# Fitting a helical minibinder to LtrA

How does a small protein cover a surface where oily side chains sit among charged ones? Burying hydrocarbon is favorable, but stripping water from a charge is costly unless a partner replaces it. That is the problem posed by this site on LtrA, a group II intron-encoded protein from Actinomycetes.

The target sequence, possibly a single domain: MVNTDELEHAVFTAERRVLKIQAKLHRWARDDPRRRFGDLFNLVADPAFLLVAWDRVSGNKGAKTAGVDGRTARSIEAWQGVEEFLDGLRSSIKDRSFRPLPVRERMIPKAGGKLRRLGIPTVADRVVQASLKLVLEPIFERRSGRTSSAASSEQ

The starting binder, 79 residues long: DDDEEIGYFLKAATTYLIEALILGPKDKDDAKDLLKQAERYKKKAVKVLDDDDDDEELKEEIEFFKKAISFLWRIINEK

A model of the two together, with the target as the first chain:
Amino acid sequence: MVNTDELEHAVFTAERRVLKIQAKLHRWARDDPRRRFGDLFNLVADPAFLLVAWDRVSGNKGAKTAGVDGRTARSIEAWQGVEEFLDGLRSSIKDRSFRPLPVRERMIPKAGGKLRRLGIPTVADRVVQASLKLVLEPIFERRSGRTSSAASSEQ
Amino acid sequence: DDDEEIGYFLKAATTYLIEALILGPKDKDDAKDLLKQAERYKKKAVKVLDDDDDDEELKEEIEFFKKAISFLWRIINEK
Repeated sequence: MVNTDELEHAVFTAERRVLKIQAKLHRWARDDPRRRFGDLFNLVADPAFLLVAWDRVSGNKGAKTAGVDGRTARSIEAWQGVEEFLDGLRSSIKDRSFRPLPVRERMIPKAGGKLRRLGIPTVADRVVQASLKLVLEPIFERRSGRTSSAASSEQ
Repeated sequence: DDDEEIGYFLKAATTYLIEALILGPKDKDDAKDLLKQAERYKKKAVKVLDDDDDDEELKEEIEFFKKAISFLWRIINEK
């Protein structure tokens, strides 16, 4: 039986692991710009990255917003459970069956017309999007803050 | 609602980026087509933001997509 404290501890542990990997990715990108990143796909599916991504999605204003599948982060946590949800998501990424819902161009009425409903991304899509950002940001972000960028420009 | 349009376009760009990352190692031509779609939606977001350019968080988000698309494009074309 998983309770809220166990989930919070798991998220904390995953965050530390993600930060260590992000630091490694940052150093590799900085030190070897031609480095091949053949493991990026596996990192997007990594359980720690998915759990941290889940935490970001479930903690924002959109946690109660259902996607086209009718599910919210809150309802997934309540009825399926976070661990089972993320295990299924990881499996779908690894076997290449994951298909993000394509988002169509929105037709916005200017005055008095009805809004055309566009597909709001599922929670699964939002989690994978957040995981992708966790993997890629350290690769092309030079620093987590505004540090001696003038000193580094002497390359 | 311009914020909703930009958010929609950036989510579309993200969707195509994810699919390009998943397919890219296997199907370079398809991955390039997906990156072109990601670029198309990023450009739509940029166009809307230019009309309302006081949102620095959206500017940073768009910059992230610009870098991500460039990065994946280089990786896919590199042999």

All structures and binding effects here are computed, not measured. Each step makes one or two substitutions in the parent, the best design so far. Substituted positions belong to the binder, and the residues they contact belong to the target.

## A to I at position 68

A68, on the binder's third helix, rests against target F140. Would a larger, branched side chain serve better? The substitution is predicted to diminish binding, and it is dropped. No reliable bound arrangement emerges, so crowding is only a possible explanation.

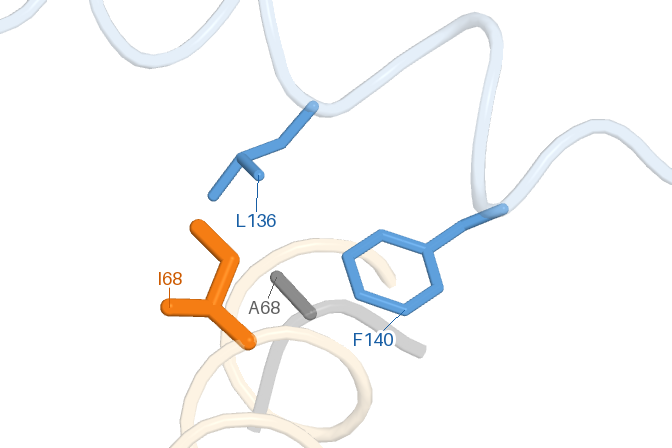
A to I at position 68 near L136 and F140, with the old side chain gray, the new one orange and target residues blue. In every panel, a dashed line is a polar contact in that particular model; a bond that most other predictions lack is treated as absent in the text.

## I to A at position 22

On the first helix, I22 touches target F41 and makes a backbone hydrogen bond to R96. What does trimming it do? Predicted binding gets a large boost, and this design becomes the parent.

A22 still meets F41, but the binder shifts: its I18 reaches F41, its Y8 reaches L101 and its E4 reaches G119, while some other contacts lapse. The smaller side chain probably lets the whole helix settle better.

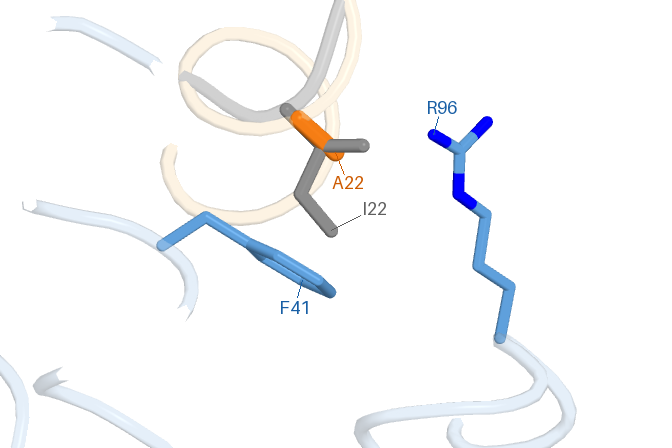
I to A at position 22 beside target F41 and R96, with the old binder overlaid on the new pose.

## E to D at position 19

E19 forms a salt bridge with target R99. Does the acid's length matter? Predicted binding hardly changes, so the parent stays. D19 only grazes R96, suggesting that the lost bridge contributes little.

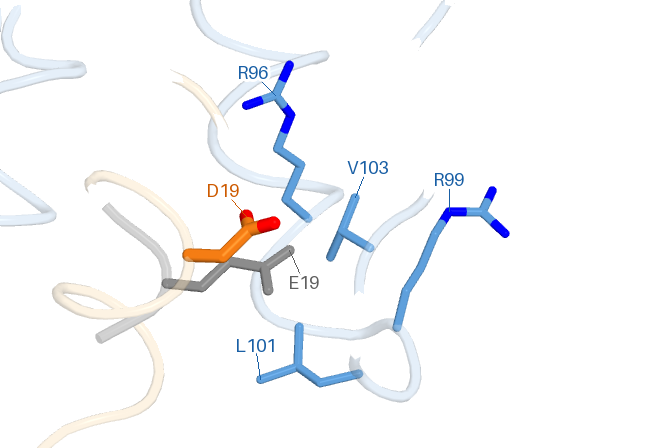
E to D at position 19, with target R96, R99, L101 and V103.

## F to Q at position 65 and A to G at position 68

F65 lies against target Q129, and A68 against F140. What if both give up hydrocarbon? The pair is predicted to diminish binding and is discarded.

The binder moves, and both new residues make only faint contact. Lost packing or glycine's tendency to loosen helices could be responsible, but this step cannot separate the substitutions.

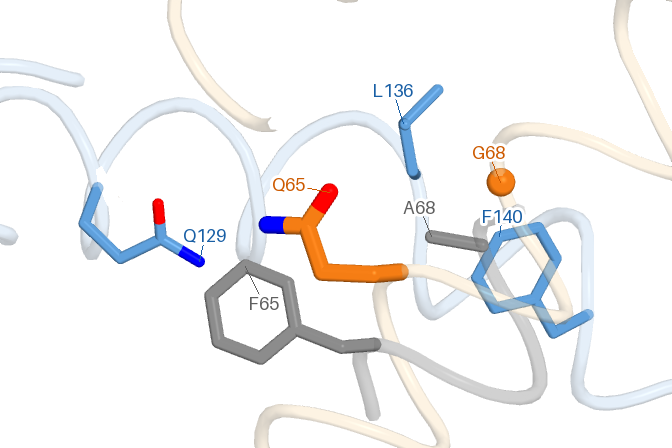
F to Q at position 65 and A to G at position 68, with target Q129, L136 and F140.

## L to F at position 21 and K to W at position 67

L21 nestles among target F37, L40 and F41, while K67 lies along F140. Do aromatic rings suit these aromatic neighbors? Together they are predicted to diminish binding sharply, and neither is kept. The variant has no dependable placement on the target; one or both rings may be too bulky.

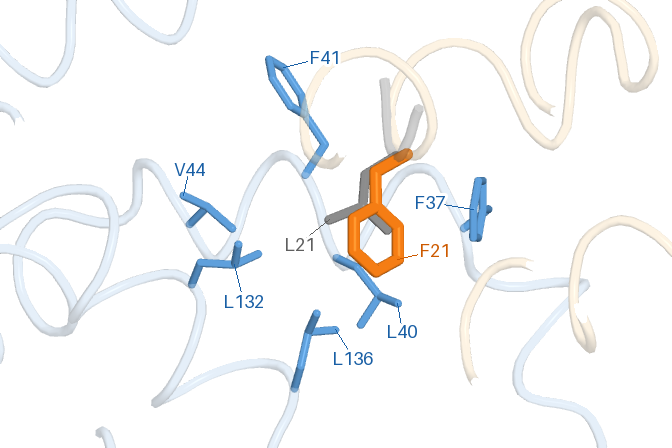
L to F at position 21, overlaid on the parent's pose near target F37, L40 and F41.

## K to L at positions 11 and 79

K11 touches target P100 and forms a salt bridge with D125; the terminal K79 just brushes R34. How do two leucines compare? They are predicted to boost binding, and both carry forward.

In a shifted pose, L11 contacts P100, P121 and D125, and binder T14 gains a hydrogen bond to Q129. L79 has no lasting partner. Leucine against proline rings plausibly repays the lost bridge, though removing a positive charge near R34 may also help.

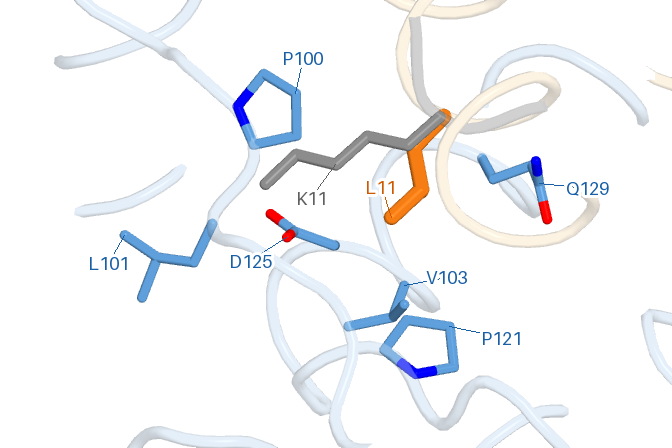
K to L at position 11 near target P100, P121 and D125, with the old binder overlaid on the new pose.

## G to Y at position 24 and F to L at position 64

G24 scarcely reaches target F37, while F64 spans L132, K133, L136, E137 and F140. What comes of adding one ring and removing another? Modelled binding is greatly diminished, so the parent stands.

Y24 hydrogen-bonds to the backbone of F37, but binder I75 loses that residue, and L64 no longer reaches L132. Either disturbance could explain the result.

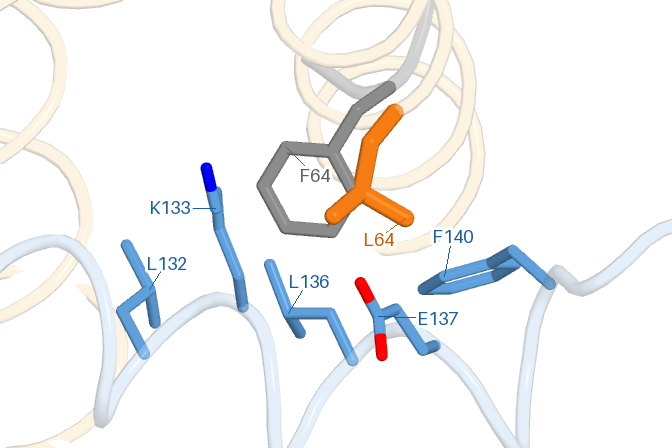
F to L at position 64, with target L132, K133, L136, E137 and F140.

## I to L at position 75

I75 leans on target F37. Does moving its branch point matter? Computed binding stays about level, and isoleucine remains. L75 adds contact with P33 while binder F71 loses F140, so gains and losses may cancel.

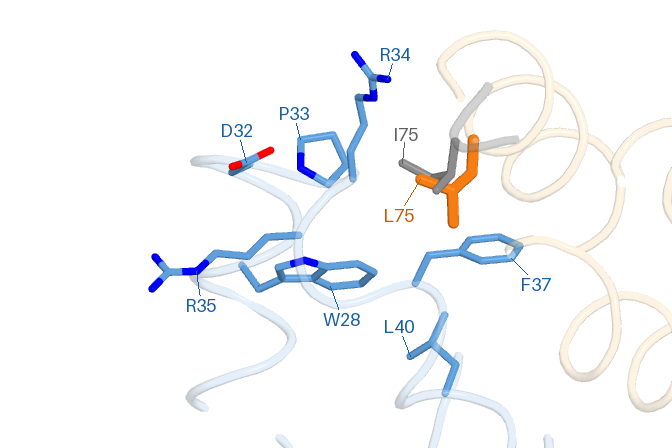
I to L at position 75, with target residues including P33 and F37.

## E to V at position 61

E61 pairs its charge with target K133. Can valine take over? This substitution is predicted to diminish binding and is set aside. V61 hardly reaches the lysine and offers no opposite charge, making the lost salt bridge the likely cause.

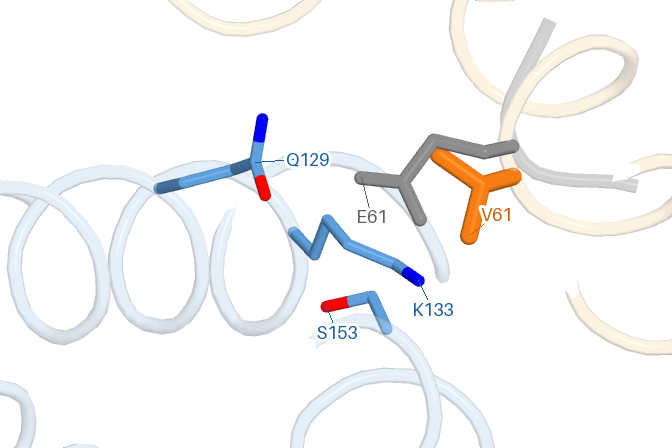
E to V at position 61, with target Q129, K133 and S153.

## G to I at position 7 and I to L at position 75

G7 makes glancing contact with target V103, and I75 sits on F37. What happens when a side chain at position 7 accompanies the leucine? The combination is predicted to boost binding and becomes the parent.

I7 covers V103, G119 and P121, and L75 meets P33, R36 and F37. Because L75 alone makes little difference, the gain probably comes from I7 filling space against the target's strands.

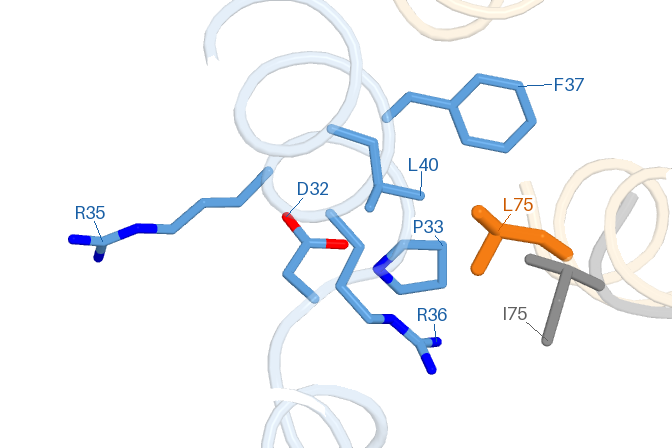
I to L at position 75, with target residues including P33, R36 and F37.

## L to W at position 21

L21 contacts target F37, L40 and F41. Is there room for tryptophan? The substitution is predicted to diminish binding severely, and leucine stays.

W21 keeps L40 but trades both phenylalanines for L132, V135 and L136. The large ring apparently cannot sit where leucine does, and its new contacts do not compensate.

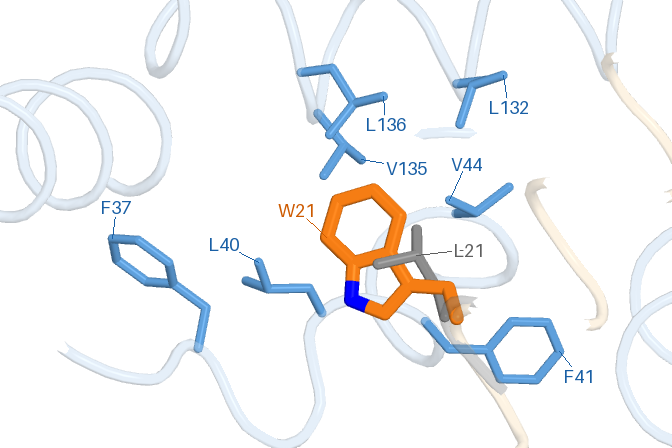
L to W at position 21, with target residues including F37, L40, F41 and L136.

## A to I at position 68 and L to T at position 75

A68 touches target F140, and L75 reaches P33, R36 and F37. What if the first grows while the second shrinks? Expected binding diminishes steeply, and the pair is rejected.

I68 adds L136, T75 keeps only F37, and binder F64 and F71 lose L132 and L40 respectively. Isoleucine may wedge its neighbors away, consistent with the first step, though polar threonine could share the blame.

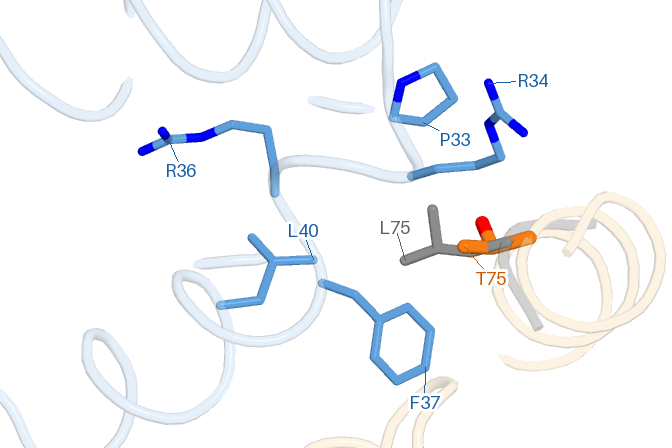
L to T at position 75, with target residues including P33, R36 and F37.

## E to Y at position 61 and K to Q at position 67

E61 bridges to target K133 and touches Q155; K67 rests on F140. Can neutral residues do these jobs? The pair is predicted to diminish binding, leaving the parent in place.

Y61 hydrogen-bonds to Q129, and Q67 retains F140. As with valine, the missing salt bridge is a likely cause, although the substitutions are not separated here.

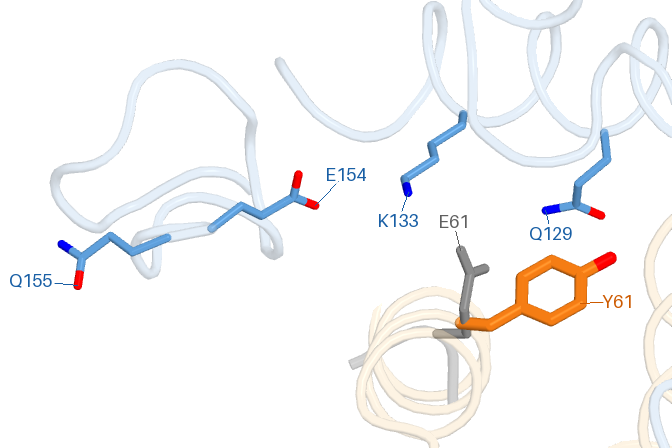
E to Y at position 61, with target Q129, K133, E154 and Q155.

## F to D at position 65

F65 sits against target Q129. What does swapping the ring for a short acid do? Predicted binding is essentially unchanged, and the parent is retained. D65 has no consistent target contact, which suggests that the ring adds little to the interface.

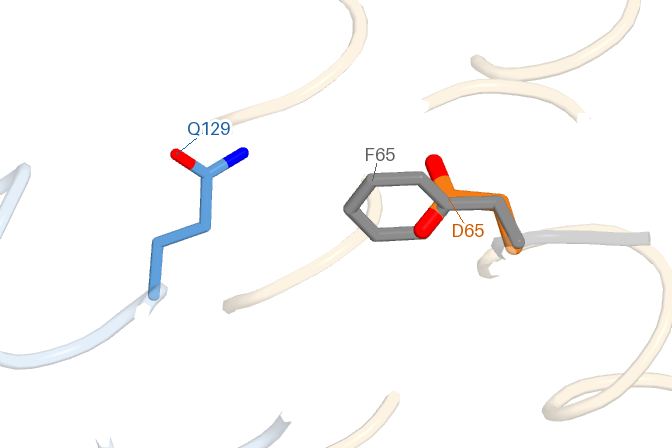
F to D at position 65, with target Q129.

## L to Q at position 11 and L to M at position 79

In this parent, L11 contacts target P121 and D125, and L79 touches R34. How do glutamine and methionine fare? They are predicted to diminish binding, so both leucines stay.

Q11 holds only P121, and M79 finds no stable partner. A nonpolar preference at position 11 would fit, but position 79 again changes alongside it.

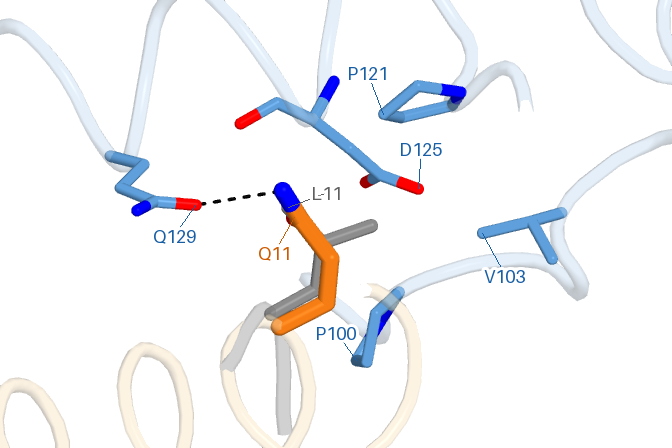
L to Q at position 11, with target residues including P100, P121 and D125.

## E to W at position 4 and F to Y at position 65

E4 lies against target V103, G119 and the like-charged E105, while F65 meets Q129. Does replacing that acid and adding a hydroxyl alter things? Modelled binding is much the same, and neither is adopted.

W4 contacts V103 and R117. Y65 gains a hydrogen bond to Q129 as binder T14 loses its own, perhaps an even trade.

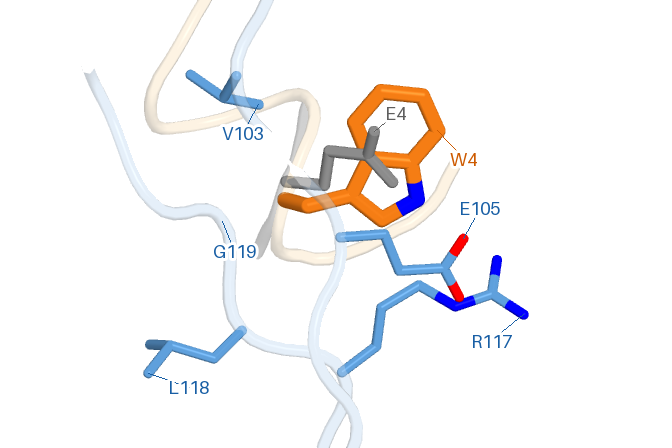
E to W at position 4, with target residues including V103, E105 and R117.

## D to G at position 1

D1 has no persistent target partner. Does its charge matter anyway? The prediction shows no real change, and the parent continues. G1 merely skims R117, as might be expected of a loose chain end.

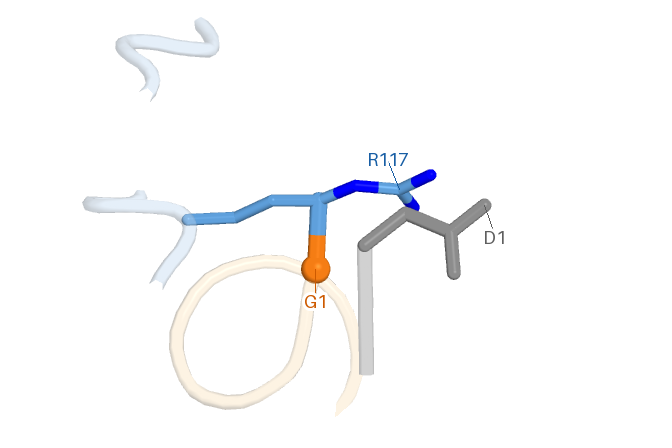
D to G at position 1, with target R117.

## L to E at position 21

Can a charge replace L21 beside target F37, L40 and F41? Glutamate is predicted to diminish binding drastically and is not kept.

E21 makes no sustained contact, the binder shifts, and its distant E4 and I7 lose G119. Burying a carboxylate in this oily patch probably costs too much.

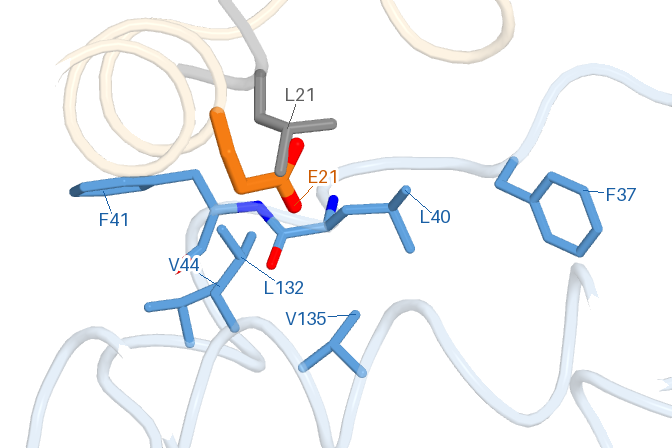
L to E at position 21, with target residues including F37, L40 and F41.

## L to W at position 75 and L to D at position 79

L75 touches target P33, R36 and F37, and L79 meets R34. What do a large ring and a terminal acid bring? Computed binding holds roughly steady, so the parent remains.

W75 keeps F37, while D79 only brushes R34 without forming a salt bridge. This edge of the interface seems fairly tolerant.

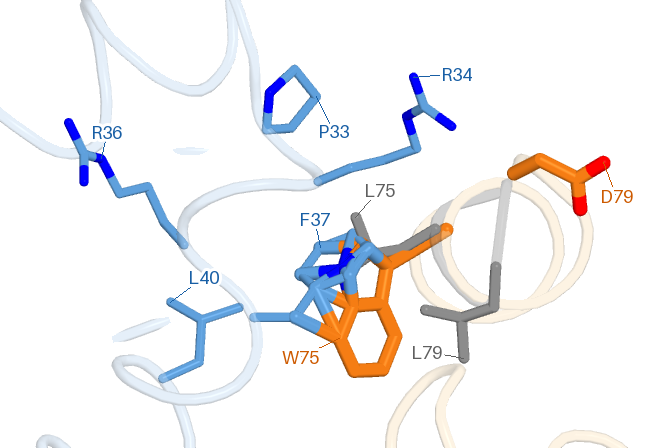
L to W at position 75 and L to D at position 79, with target P33, R34, R36, F37 and L40.

## The resulting design

The best design combines G to I at position 7, K to L at positions 11 and 79, I to A at position 22, and I to L at position 75. Together these are predicted to boost binding greatly over the start, with a confidently modelled interface.

Its sequence: DDDEEIIYFLLAATTYLIEALALGPKDKDDAKDLLKQAERYKKKAVKVLDDDDDDEELKEEIEFFKKAISFLWRLINEL

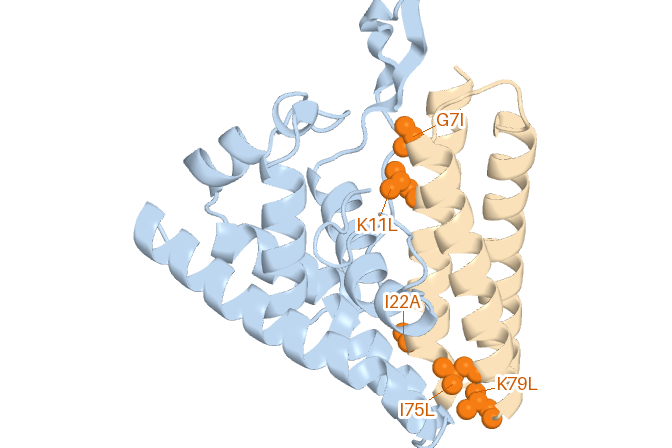
The final complex, with the target pale blue, the binder pale orange and side chains that differ from the start as orange spheres.

## What this target wants

The predictions favor nonpolar side chains of carefully matched size. On the binder's first helix, that means isoleucine at 7 and probably leucine at 11 around target P121, leucine at 21 against F37, L40 and F41, and a small alanine at 22. On the third helix, they favor glutamate at 61 for target K133 and alanine at 68 beside F140. Binder F64 and F71 supply further packing, though neither is tested alone, and position 75 accepts several large hydrophobic residues against F37.

Positions 1, 4, 19 and 65 appear more forgiving. The predictions argue against a bulky ring or an acid at 21, isoleucine at 68, and giving up the salt bridge at 61.